# Mutations in a minibinder against a DeoR/GlpR transcriptional regulator

The binder covers a largely hydrophobic surface of a DeoR/GlpR transcriptional regulator from Bacillota, made up of a β-strand, the loops that follow it and a nearby patch of phenylalanines. The target sequence may represent a single domain of the protein.

Target sequence: MQPSDRISIIKNTLYSEKKVTIAEMAAKLNVTYPTIRKDFHQILLSDNSIKKIHGGLCVESEEDSLDLYSKRLVKHEKEKEQIAAKALSYITEKCTVLLDSSSTTFVLAKAMVKLDFRFTVITNGISTARLLSKNDKITVIVLPGILHNNSNTIIDEFNFNFSNKFNLDIFIFSATGLTLNGGFSEYNLQEVSHKANNIQKAKKSIALIDSSKFGQSSSANFASLDDVDILITDNKISPETKSIYSRRIEIL

Starting binder, 66 residues: GQEERVELAKELNEEYLRRFAEYLRSRGIEVLSVEIDEDEDGIEFELTYVEDGEEKVVYAAITRPR

Here is the predicted structure of the unmutated complex.
């Protein structure tokens, strides 16, 4: 078995079960402990959502934790500001825009709250909704669902898809990972379903992806590059990466 | 326009709360409160219940433009 095949099995197990151990993987894959340690090291280098624990790896806390959300807000802040500046021109008077609950779209919302015309924002992000409500010209609709203790994200556990009842001009979202073949991915499966549905529903879809997410994958893919209209990223993206992705999607 | 979106959202949020309450009742889970607070700035919807010893909240909201 090639190392790449073995690493894929380990990653799939890790994302599914949230935790793996050296002993478990060595037994499952019939290889030595040193071999698994090498594989774990390579996985840690390739995916910043994965944490080393004693005797194993785990996936960090789910994205809906306020502690994790607060950390994401300060991480890559300049990159997110560059992305937000590029995305802002897509917000026009009288539009209806859906924003996800990500820290990247929150940075966009910080720019949107300063706009001086009327438009409607639909979101499942509490912080985004509270921020945008400060502007009297913006109608903010918070999608219904469960707000778990210490969470920024409202989760529609009925899968009622209330956003489907609105004529969405634009859906703007982020992802925890993006790869050329797998597309856009997320940790939280309920966010996966929400995003996949709204990409199909909205007249235009825009992904806001900072350059550190390229080549990263997460629990589940929710869209291919072909499913999304525009990809906006920051200025740290290498010319080579931008060239490759530009063959598949409009990238700014 | 924006007023049509607000009225649609209000109707959908009320339906969501009703269906969620029925779901909870079917599971034998007690609803502690259902609160709908409407003023000139908007409408807030809250349903509070207890599951596994923890208070949980179903939330929705709409702001009104000025």
């Amino acid at each position: 078995m090639q190392p790449s095949d073995r690493i894929s099995i380990i990653k799939n197990t890790l994302y599914s079960e949230k935790k793996v151990t050296i002993a478990e993987m060595a037994a499952k894959l019939n290889v030595t402990y040193p071999t698994i340690r090498k594989d774990f090291h390579q996985i840690l280098l390739s995916d910043n959502s994965i944490k080393k624990i004693h005797g194993g790896l785990c996936v960090e806390s789910e994205e809906d934790s306020l502690d994790l959300y607060s950390k994401r807000l300060v991480k890559h802040e300049k990159e997110k500001e560059q992305i937000a500046a590029k995305a802002l021109s897509y917000i026009t008077e009288k539009c209806t825009v859906l924003l996800d609950s990500s820290s990247t779209t929150f940075v966009l919302a910080k720019a949107m709250v300063k706009l001086d015309f009327r438009f409607t924002v639909i979101t499942n992000g509490i912080s985004t909704a509270r921020l945008l409500s400060k502007n009297d010209k913006i109608t903010v609709i918070v999608l219904p669902g469960i707000l778990h203790n210490n969470s920024n994200t409202i989760i529609d556990e009925f899968n009622f898809n209330f956003s489907n009842k609105f004529n969405l001009d634009i859906f703007i979202f982020s992802a925890t990972g993006l790869t050329l073949n797998g597309g856009f991915s997320e940790y939280n499966l309920q966010e996966v379903s929400h995003k996949a549905n709204n990409i199909q529903k909205a007249k235009k879809s825009i992904a806001l992806i900072d350059s550190s997410k390229f080549g990263q994958s997460s629990s589940a893919n929710f869209a291919s590059l072909d499913d999304v209209d525009i990809l906006i990223t920051d200025n740290k993206i290498s010319p080579e990466t931008k060239s490759i992705y530009s063959r598949r999607i409009e990238i700014l | 326009g924006q007023e049509e979106r607000v009225e649609l959202a209000k109707e959908l949020n009320e339906e969501y709360l009703r269906r969620f309450a029925e779901y909870l009742r079917s599971r034998g889970i007690e609803v502690l409160s259902v609160e709908i607070d409407e003023d000139e700035d908007g409408i807030e919807f809250e349903l509070t219940y207890v599951e596994d010893g923890e208070e949980k909240v179903v939330y929705a909201a709409i702001t009104r433009p000025r």

The binder's first helix lies across target Phe158, Phe160, Phe162 and Phe166. Its third strand forms backbone hydrogen bonds with target Val140, Val142, Gly145 and Leu147. All structures and binding effects described here are predicted by computation, and none has been measured in the laboratory.

Mutations always refer to the binder. Each variant is built on and compared with the reference, the best design up to that point, which is initially the starting binder.

## Leu12Ile

Leu12Ile makes predicted binding much weaker. In the first helix, Leu12 rests against target Phe162, Lys165 and Phe166. Isoleucine keeps these partners and adds Pro144, but binder Tyr16 loses its hydrogen bond to target Asp156, and binder Val58 leaves target Gly145. Isoleucine branches closer to the backbone and suits a helix less well, which may disturb the surrounding fit.

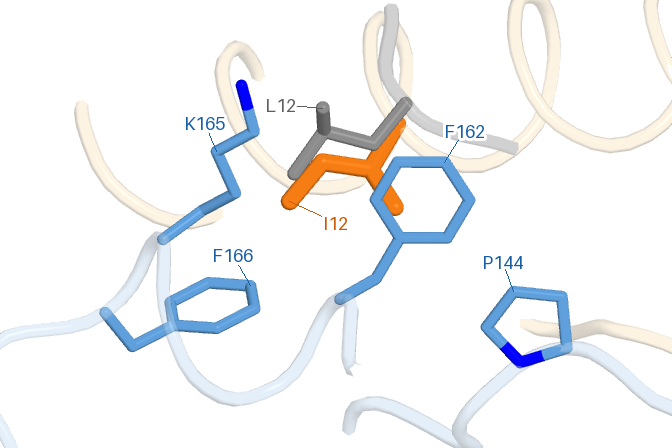
Leu12Ile beside target Pro144, Phe162, Lys165 and Phe166, with the old side chain in gray, the new one in orange and target residues in blue. These views use one predicted model apiece and draw its polar contacts as dashes; the text follows the consensus of the predictions, so the two can differ.

## Glu15Met

Glu15Met is strongly disfavored by the calculation. Glu15, in the same helix, has no persistent contact with the target, and the methionine variant cannot be placed reliably on it. A hydrophobic side chain might seem suited to the nearby target phenylalanines, and the contacts do not reveal why it fares so poorly.

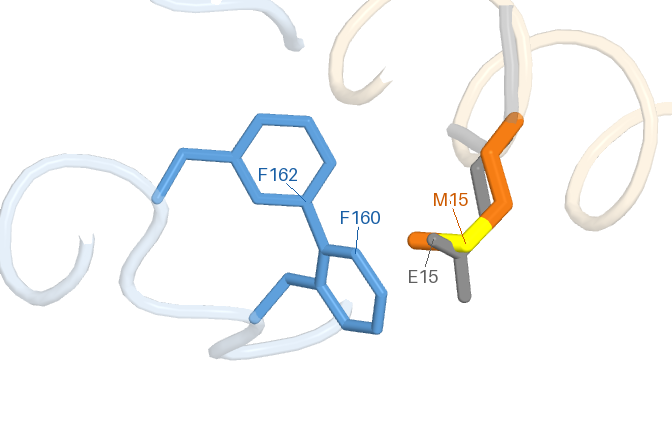
Glu15Met near target Phe160 and Phe162, with the variant overlaid on the earlier design's pose.

## Arg5Asn, Tyr16Lys and Tyr59Phe

Together, Arg5Asn, Tyr16Lys and Tyr59Phe are expected to hurt binding considerably. Near the start of the helix, Asn5 retains arginine's contacts with target Thr96 and Thr120, adds a hydrogen bond to Thr120 and reaches Phe166.

The other positions give up contacts. Tyr16 lies against target Pro144, Gly145, Phe160 and Phe162 and hydrogen-bonds to Asp156, whereas lysine only grazes Phe160. On the third strand, Phe59 keeps tyrosine's contacts with target Val142, Gly145 and Ile154 but loses Ile126. Replacing the buried-looking ring at position 16 with a flexible, charged chain is a plausible cause, although the three effects cannot be separated.

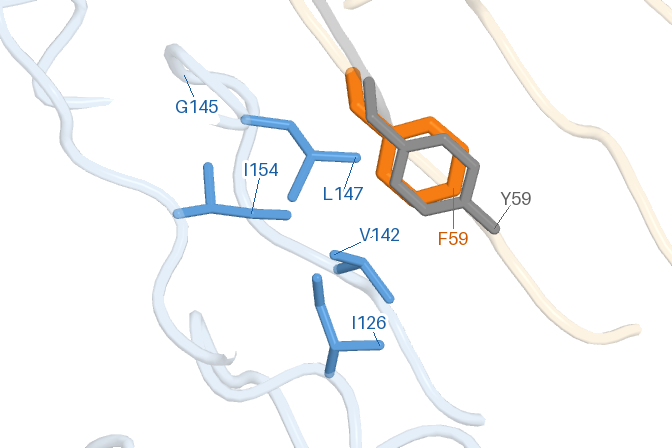
Tyr59Phe among target Ile126, Val142, Gly145, Leu147 and Ile154.

## Glu15Trp

With Glu15Trp, predicted binding is far weaker. As with methionine, no dependable binding arrangement emerges. Both a flexible and an aromatic hydrophobic replacement fare badly, so the glutamate may contribute indirectly, perhaps by keeping this edge of the helix polar.

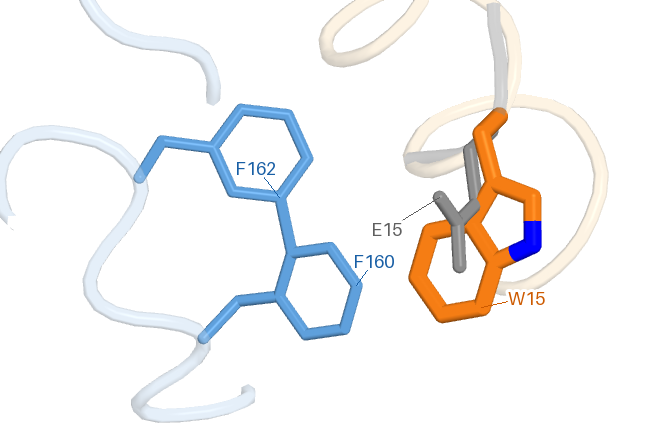
Glu15Trp near target Phe160 and Phe162, with the variant superimposed on the earlier design's pose.

## Glu14Ile

Glu14Ile is expected to help, and this variant becomes the reference. Neither side chain at this helix position holds a contact with the target. Nearby, binder Asn13 comes to touch target Phe162, while binder Tyr16 trades packing against Phe162 for packing against Asp156. The benefit is presumably indirect, and these small shifts do not establish its cause.

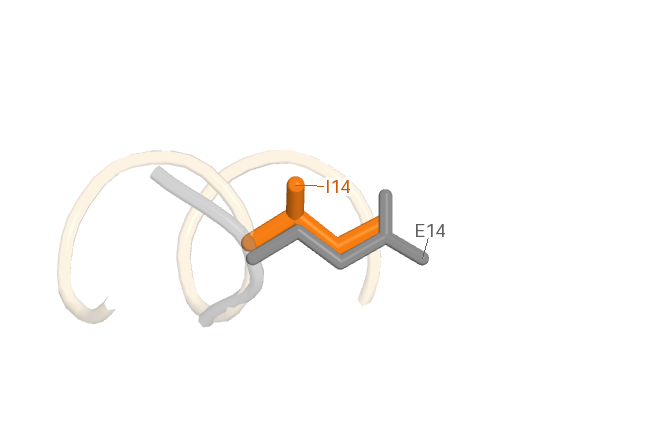
Glu14Ile, with no target residue close enough to be drawn.

## Tyr59Val

The calculation strongly disfavors Tyr59Val. Tyr59 spreads its ring across target Ile126, Val142 and Ile154, while its backbone bonds to Gly145. With valine, the binder's position on the target becomes uncertain. Valine generally suits a strand, but it is probably too short to cover this hydrophobic patch.

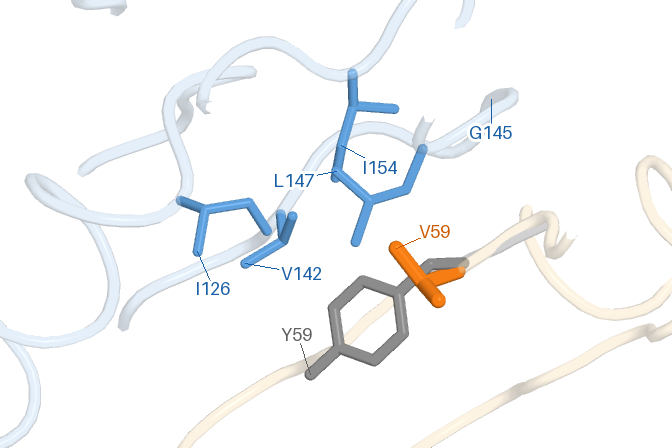
Tyr59Val, overlaid on the earlier design's pose, with target Ile126, Val142, Gly145, Leu147 and Ile154.

## Arg5His

Arg5His strengthens predicted binding and joins Glu14Ile in the reference. Arginine hydrogen-bonds to target Thr96 and leans on Thr120. Histidine keeps the packing on Thr120, moves its hydrogen bond to that residue and also meets Phe166. A compact ring that can hydrogen-bond appears well suited to this boundary between polar and aromatic surface. Asparagine makes similar contacts, but its accompanying mutations obscure its own effect.

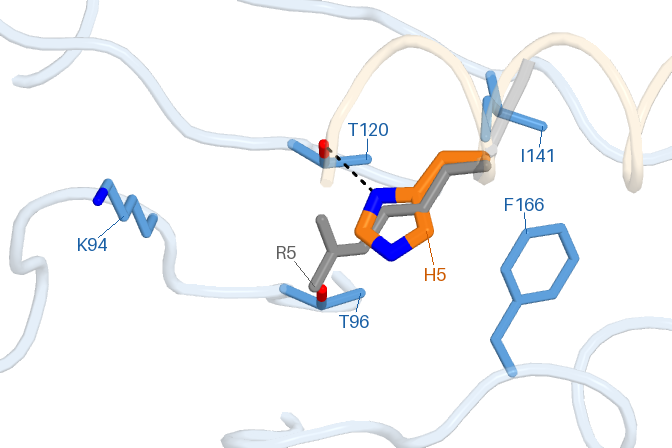
Arg5His with target Lys94, Thr96, Thr120, Ile141 and Phe166.

## Thr63Val

Thr63Val leaves predicted binding about the same and is not kept. On the third strand, valine preserves threonine's packing against target Ser133 and Val140 and the backbone pairing with Val140. The hydroxyl's hydrogen bond to the Val140 backbone disappears, while binder Pro65 gains contact with target Lys137 and Thr139. The similar shapes of the two side chains seem to matter more than the hydroxyl.

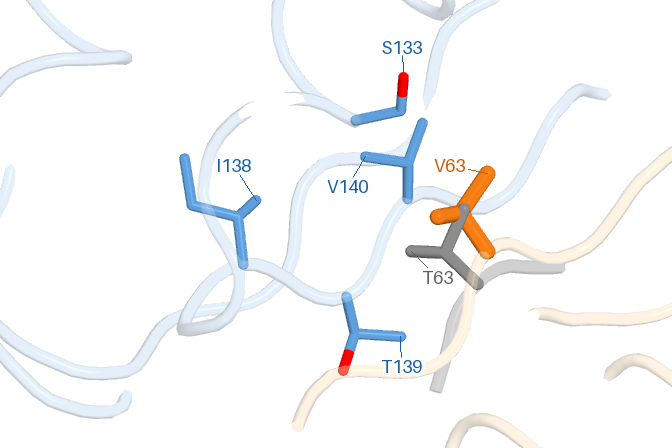
Thr63Val beside target Ser133, Ile138, Thr139 and Val140.

## Phe20Leu

Phe20Leu is expected to hurt. Phe20 extends from the helix to target Ile146 and Phe158, whereas leucine touches Phe158 and Phe160. Elsewhere, binder Leu8 loses target Lys165, and binder Tyr16 loses both its packing on target Gly145 and its hydrogen bond to Asp156. The cost may come from this wider disturbance along the helix.

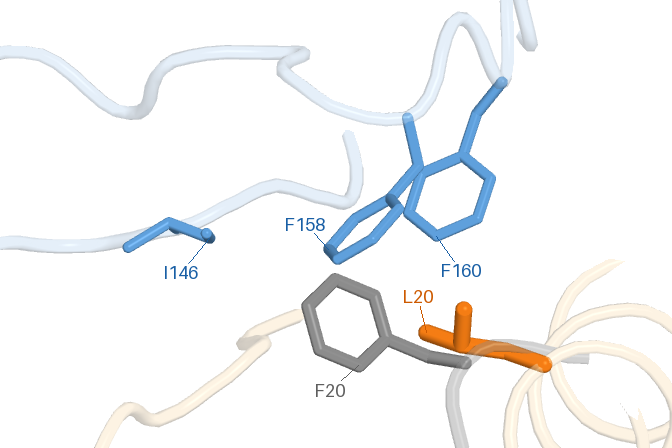
Phe20Leu with target Ile146, Phe158 and Phe160.

## Arg19Met

The calculation is essentially indifferent to Arg19Met, so the reference stands. Arg19 lies against target Phe160, and methionine touches both Phe160 and Phe158. The nonpolar stem of arginine may already supply the useful packing at this helix position, with little depending on its charge.

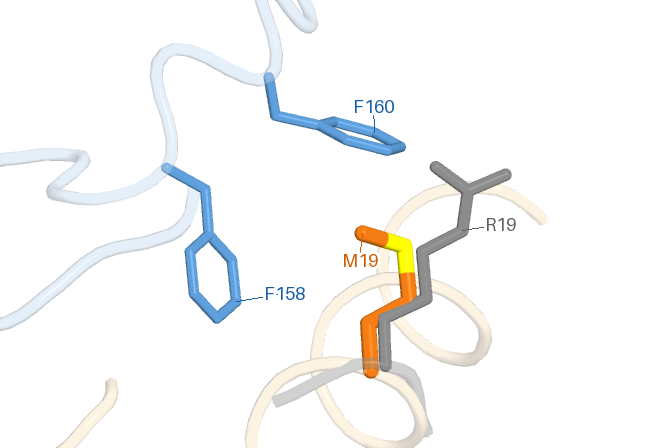
Arg19Met next to target Phe158 and Phe160.

## Asn13Ser, Glu46Thr and Arg66Lys

The combination of Asn13Ser, Glu46Thr and Arg66Lys is favored by the calculation, and all three enter the reference. In the helix, Asn13 only brushes target Pro144, and serine has no lasting contact. Position 46, on the second strand, is free of steady target contact before and after.

At the binder's C-terminus, Lys66 keeps the backbone hydrogen bonds to target Arg118 and Asp136 and the packing on Asp136, but lacks arginine's salt bridge to it. The contacts do not explain the gain, and no single mutation can be credited.

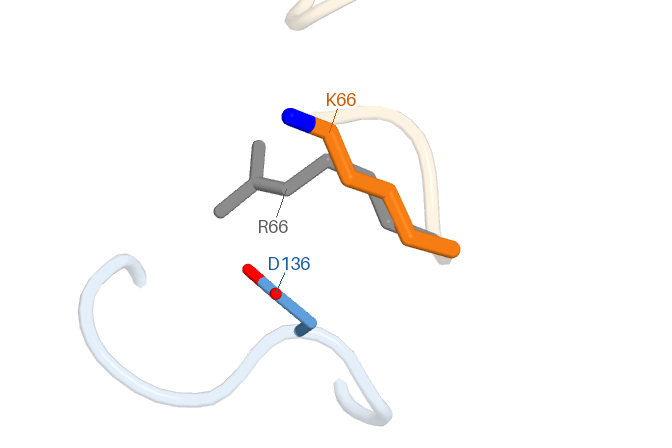
Arg66Lys beside target Asp136, with the old binder overlaid on the new pose.

## Thr63Val in the updated reference

Thr63Val again has no appreciable effect on predicted binding, and threonine stays. Here the hydroxyl bonds to the backbone of target Ile138 and Val140. Valine gives up those bonds, maintains the backbone pairing and packing with Val140, and adds Ser133, while binder Pro65 reaches target Thr139. The added packing may offset the lost polar contacts.

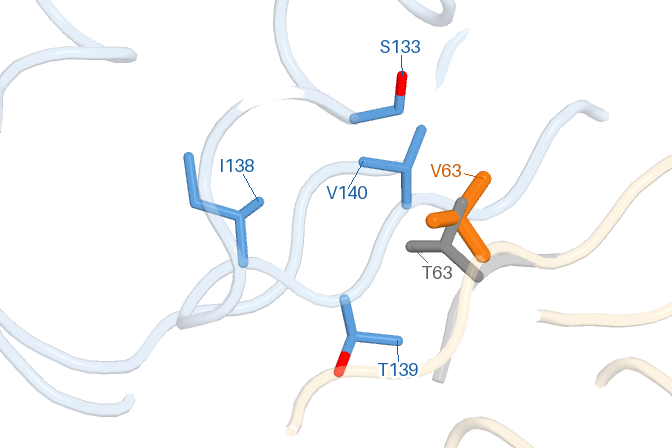
Thr63Val in the updated reference, with target Ser133, Ile138, Thr139 and Val140.

## Ile62Phe

Predicted binding is weaker with Ile62Phe. On the third strand, Ile62 makes only glancing contact with target Val140 and Ile141, while phenylalanine packs against Ile141. Binder His5 gains target Thr96, but binder Tyr16 loses its bond to target Asp156, and binder Val58 and Thr63 lose packing on target Gly145 and Val140, respectively. The larger ring may gain its contact by displacing its neighbors.

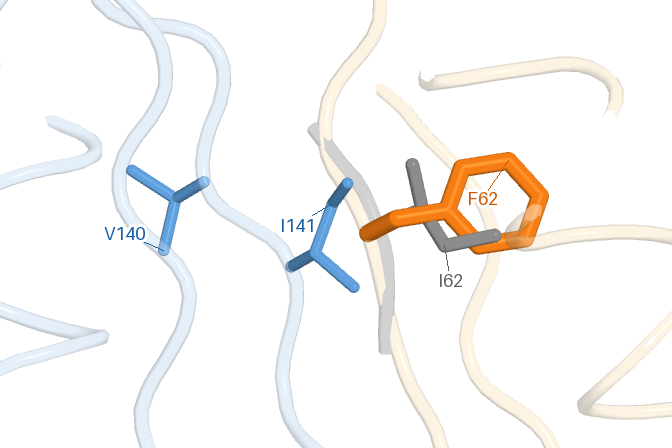
Ile62Phe against target Val140 and Ile141.

## Glu55Asp

Glu55Asp is expected neither to help nor to hurt, and it is not retained. Both side chains, on the third strand, make only marginal contact with target Asn149. Shortening a peripheral residue while keeping its charge evidently changes little.

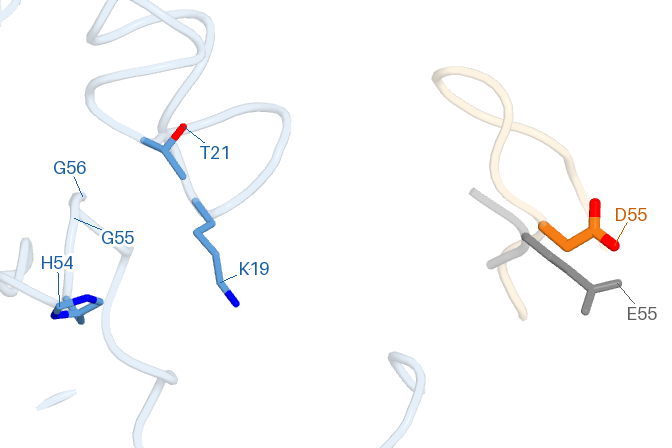
Glu55Asp with target Lys19, Thr21, His54, Gly55 and Gly56.

## Ala60Glu

Ala60Glu is expected to hurt binding severely. Ala60 sits in the paired stretch of the third strand, against target Pro144, and glutamate retains that contact. The helix gains contacts, with binder Ala9, Glu15 and Tyr16 meeting target Phe162, Phe160 and Phe158, respectively. These probably reflect a rearrangement around a larger, charged side chain, which would be costly to bury in such nonpolar surroundings.

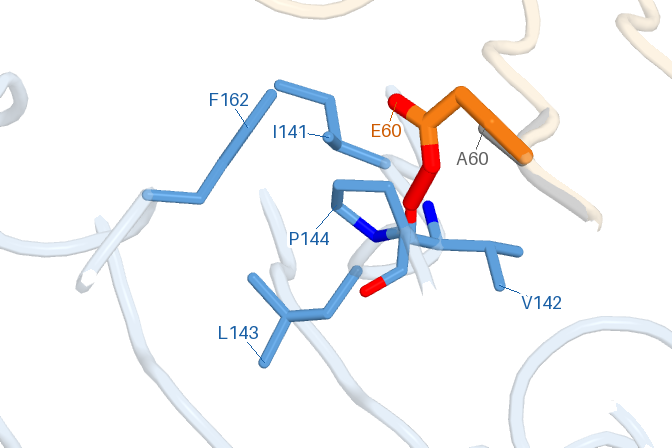
Ala60Glu among target Ile141, Val142, Leu143, Pro144 and Phe162.

## Arg19Leu, Gly53Tyr and Ala61Leu

Arg19Leu, Gly53Tyr and Ala61Leu together leave predicted binding roughly unchanged, and none is carried forward. Leu19 packs against target Phe160 as arginine does, and loop position 53 still has no regular target contact. On the third strand, Leu61 keeps alanine's backbone bond and packing with target Val142.

Binder Ser13 gains target Pro144, while binder Tyr16 loses its bond to target Asp156, and binder Val58 and Tyr59 lose packing on target Gly145 and Val142, respectively. Opposing effects may cancel, but losing the Asp156 bond does not always accompany weaker predicted binding.

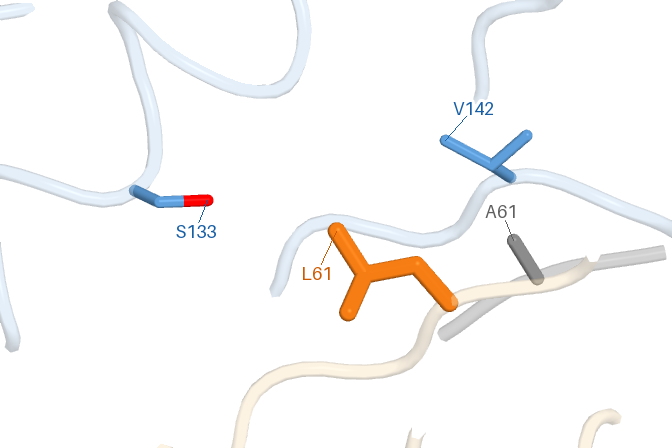
Ala61Leu beside target Ser133 and Val142.

## Phe20Thr

Phe20Thr is neutral in the calculation, and the reference keeps phenylalanine. Threonine touches target Phe158 but not Ile146, and binder Tyr16 also reaches Phe158. Because leucine and threonine both lose Ile146, that loss alone cannot explain the cost of leucine. Threonine spares the contacts of binder Leu8 and Tyr16, which may account for the difference, although the two variants derive from different references.

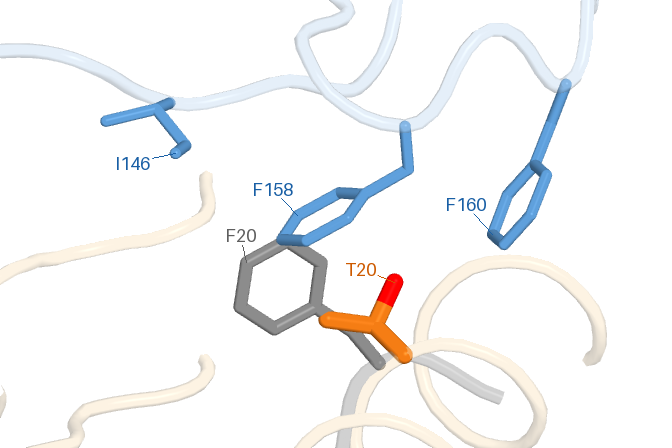
Phe20Thr with target Ile146, Phe158 and Phe160.

## Ser13Pro

Ser13Pro makes predicted binding far weaker. Ser13 has no sustained target contact, yet the proline variant yields no trustworthy placement. Proline lacks the backbone amide hydrogen needed within a helix, and it probably distorts the segment between binder Leu12 and Tyr16.

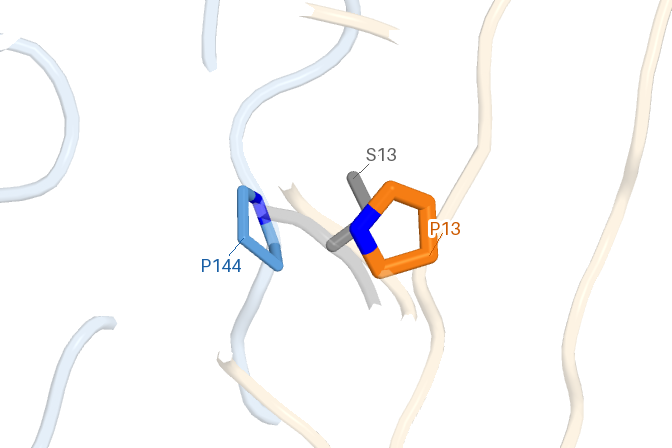
Ser13Pro near target Pro144, with the variant superimposed on the earlier design's pose.

## The best design

The best design carries Arg5His, Asn13Ser, Glu14Ile, Glu46Thr and Arg66Lys. Its predicted binding is much stronger than that of the starting binder, and its interface is modelled with confidence.

Final sequence: GQEEHVELAKELSIEYLRRFAEYLRSRGIEVLSVEIDEDEDGIEFTLTYVEDGEEKVVYAAITRPK

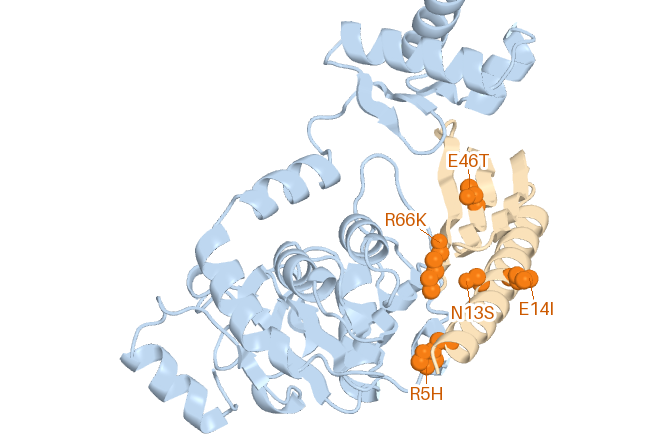
The whole final complex, with the target in pale blue, the binder in pale orange and the side chains that differ from the start as orange spheres.

## What the predictions favor on this target

The predictions favor an unbroken helix over the target's phenylalanines. Binder Leu8 and Leu12 cover target Lys165 and Phe166, and leucine is strongly preferred to isoleucine at position 12. Binder Tyr16 spans target Pro144, Gly145, Phe160 and Phe162, although it is never mutated alone. At position 5, histidine is favored over arginine, offering a hydrogen bond to target Thr120 and a ring against Phe166. Binder Gln2, left unchanged throughout, adds hydrogen bonds to target Thr139 and the nearby backbone.

Alongside the helix, the favored designs pair a strand with the target backbone through binder positions 57, 59, 61 and 63. This strand appears to need a large aromatic side chain at 59 and a small, uncharged one at 60. Position 63 accepts threonine or valine, and position 19 accepts arginine or methionine. Position 20 tolerates threonine in place of phenylalanine, but leucine is disfavored.

Isoleucine at 14 and the combination of Ser13, Thr46 and Lys66 are also favored, for reasons the contacts leave open. The calculations argue against proline at 13, methionine or tryptophan at 15, valine at 59, glutamate at 60 and phenylalanine at 62. Added contacts alone are a poor guide, since several variants gain them while predicted binding weakens.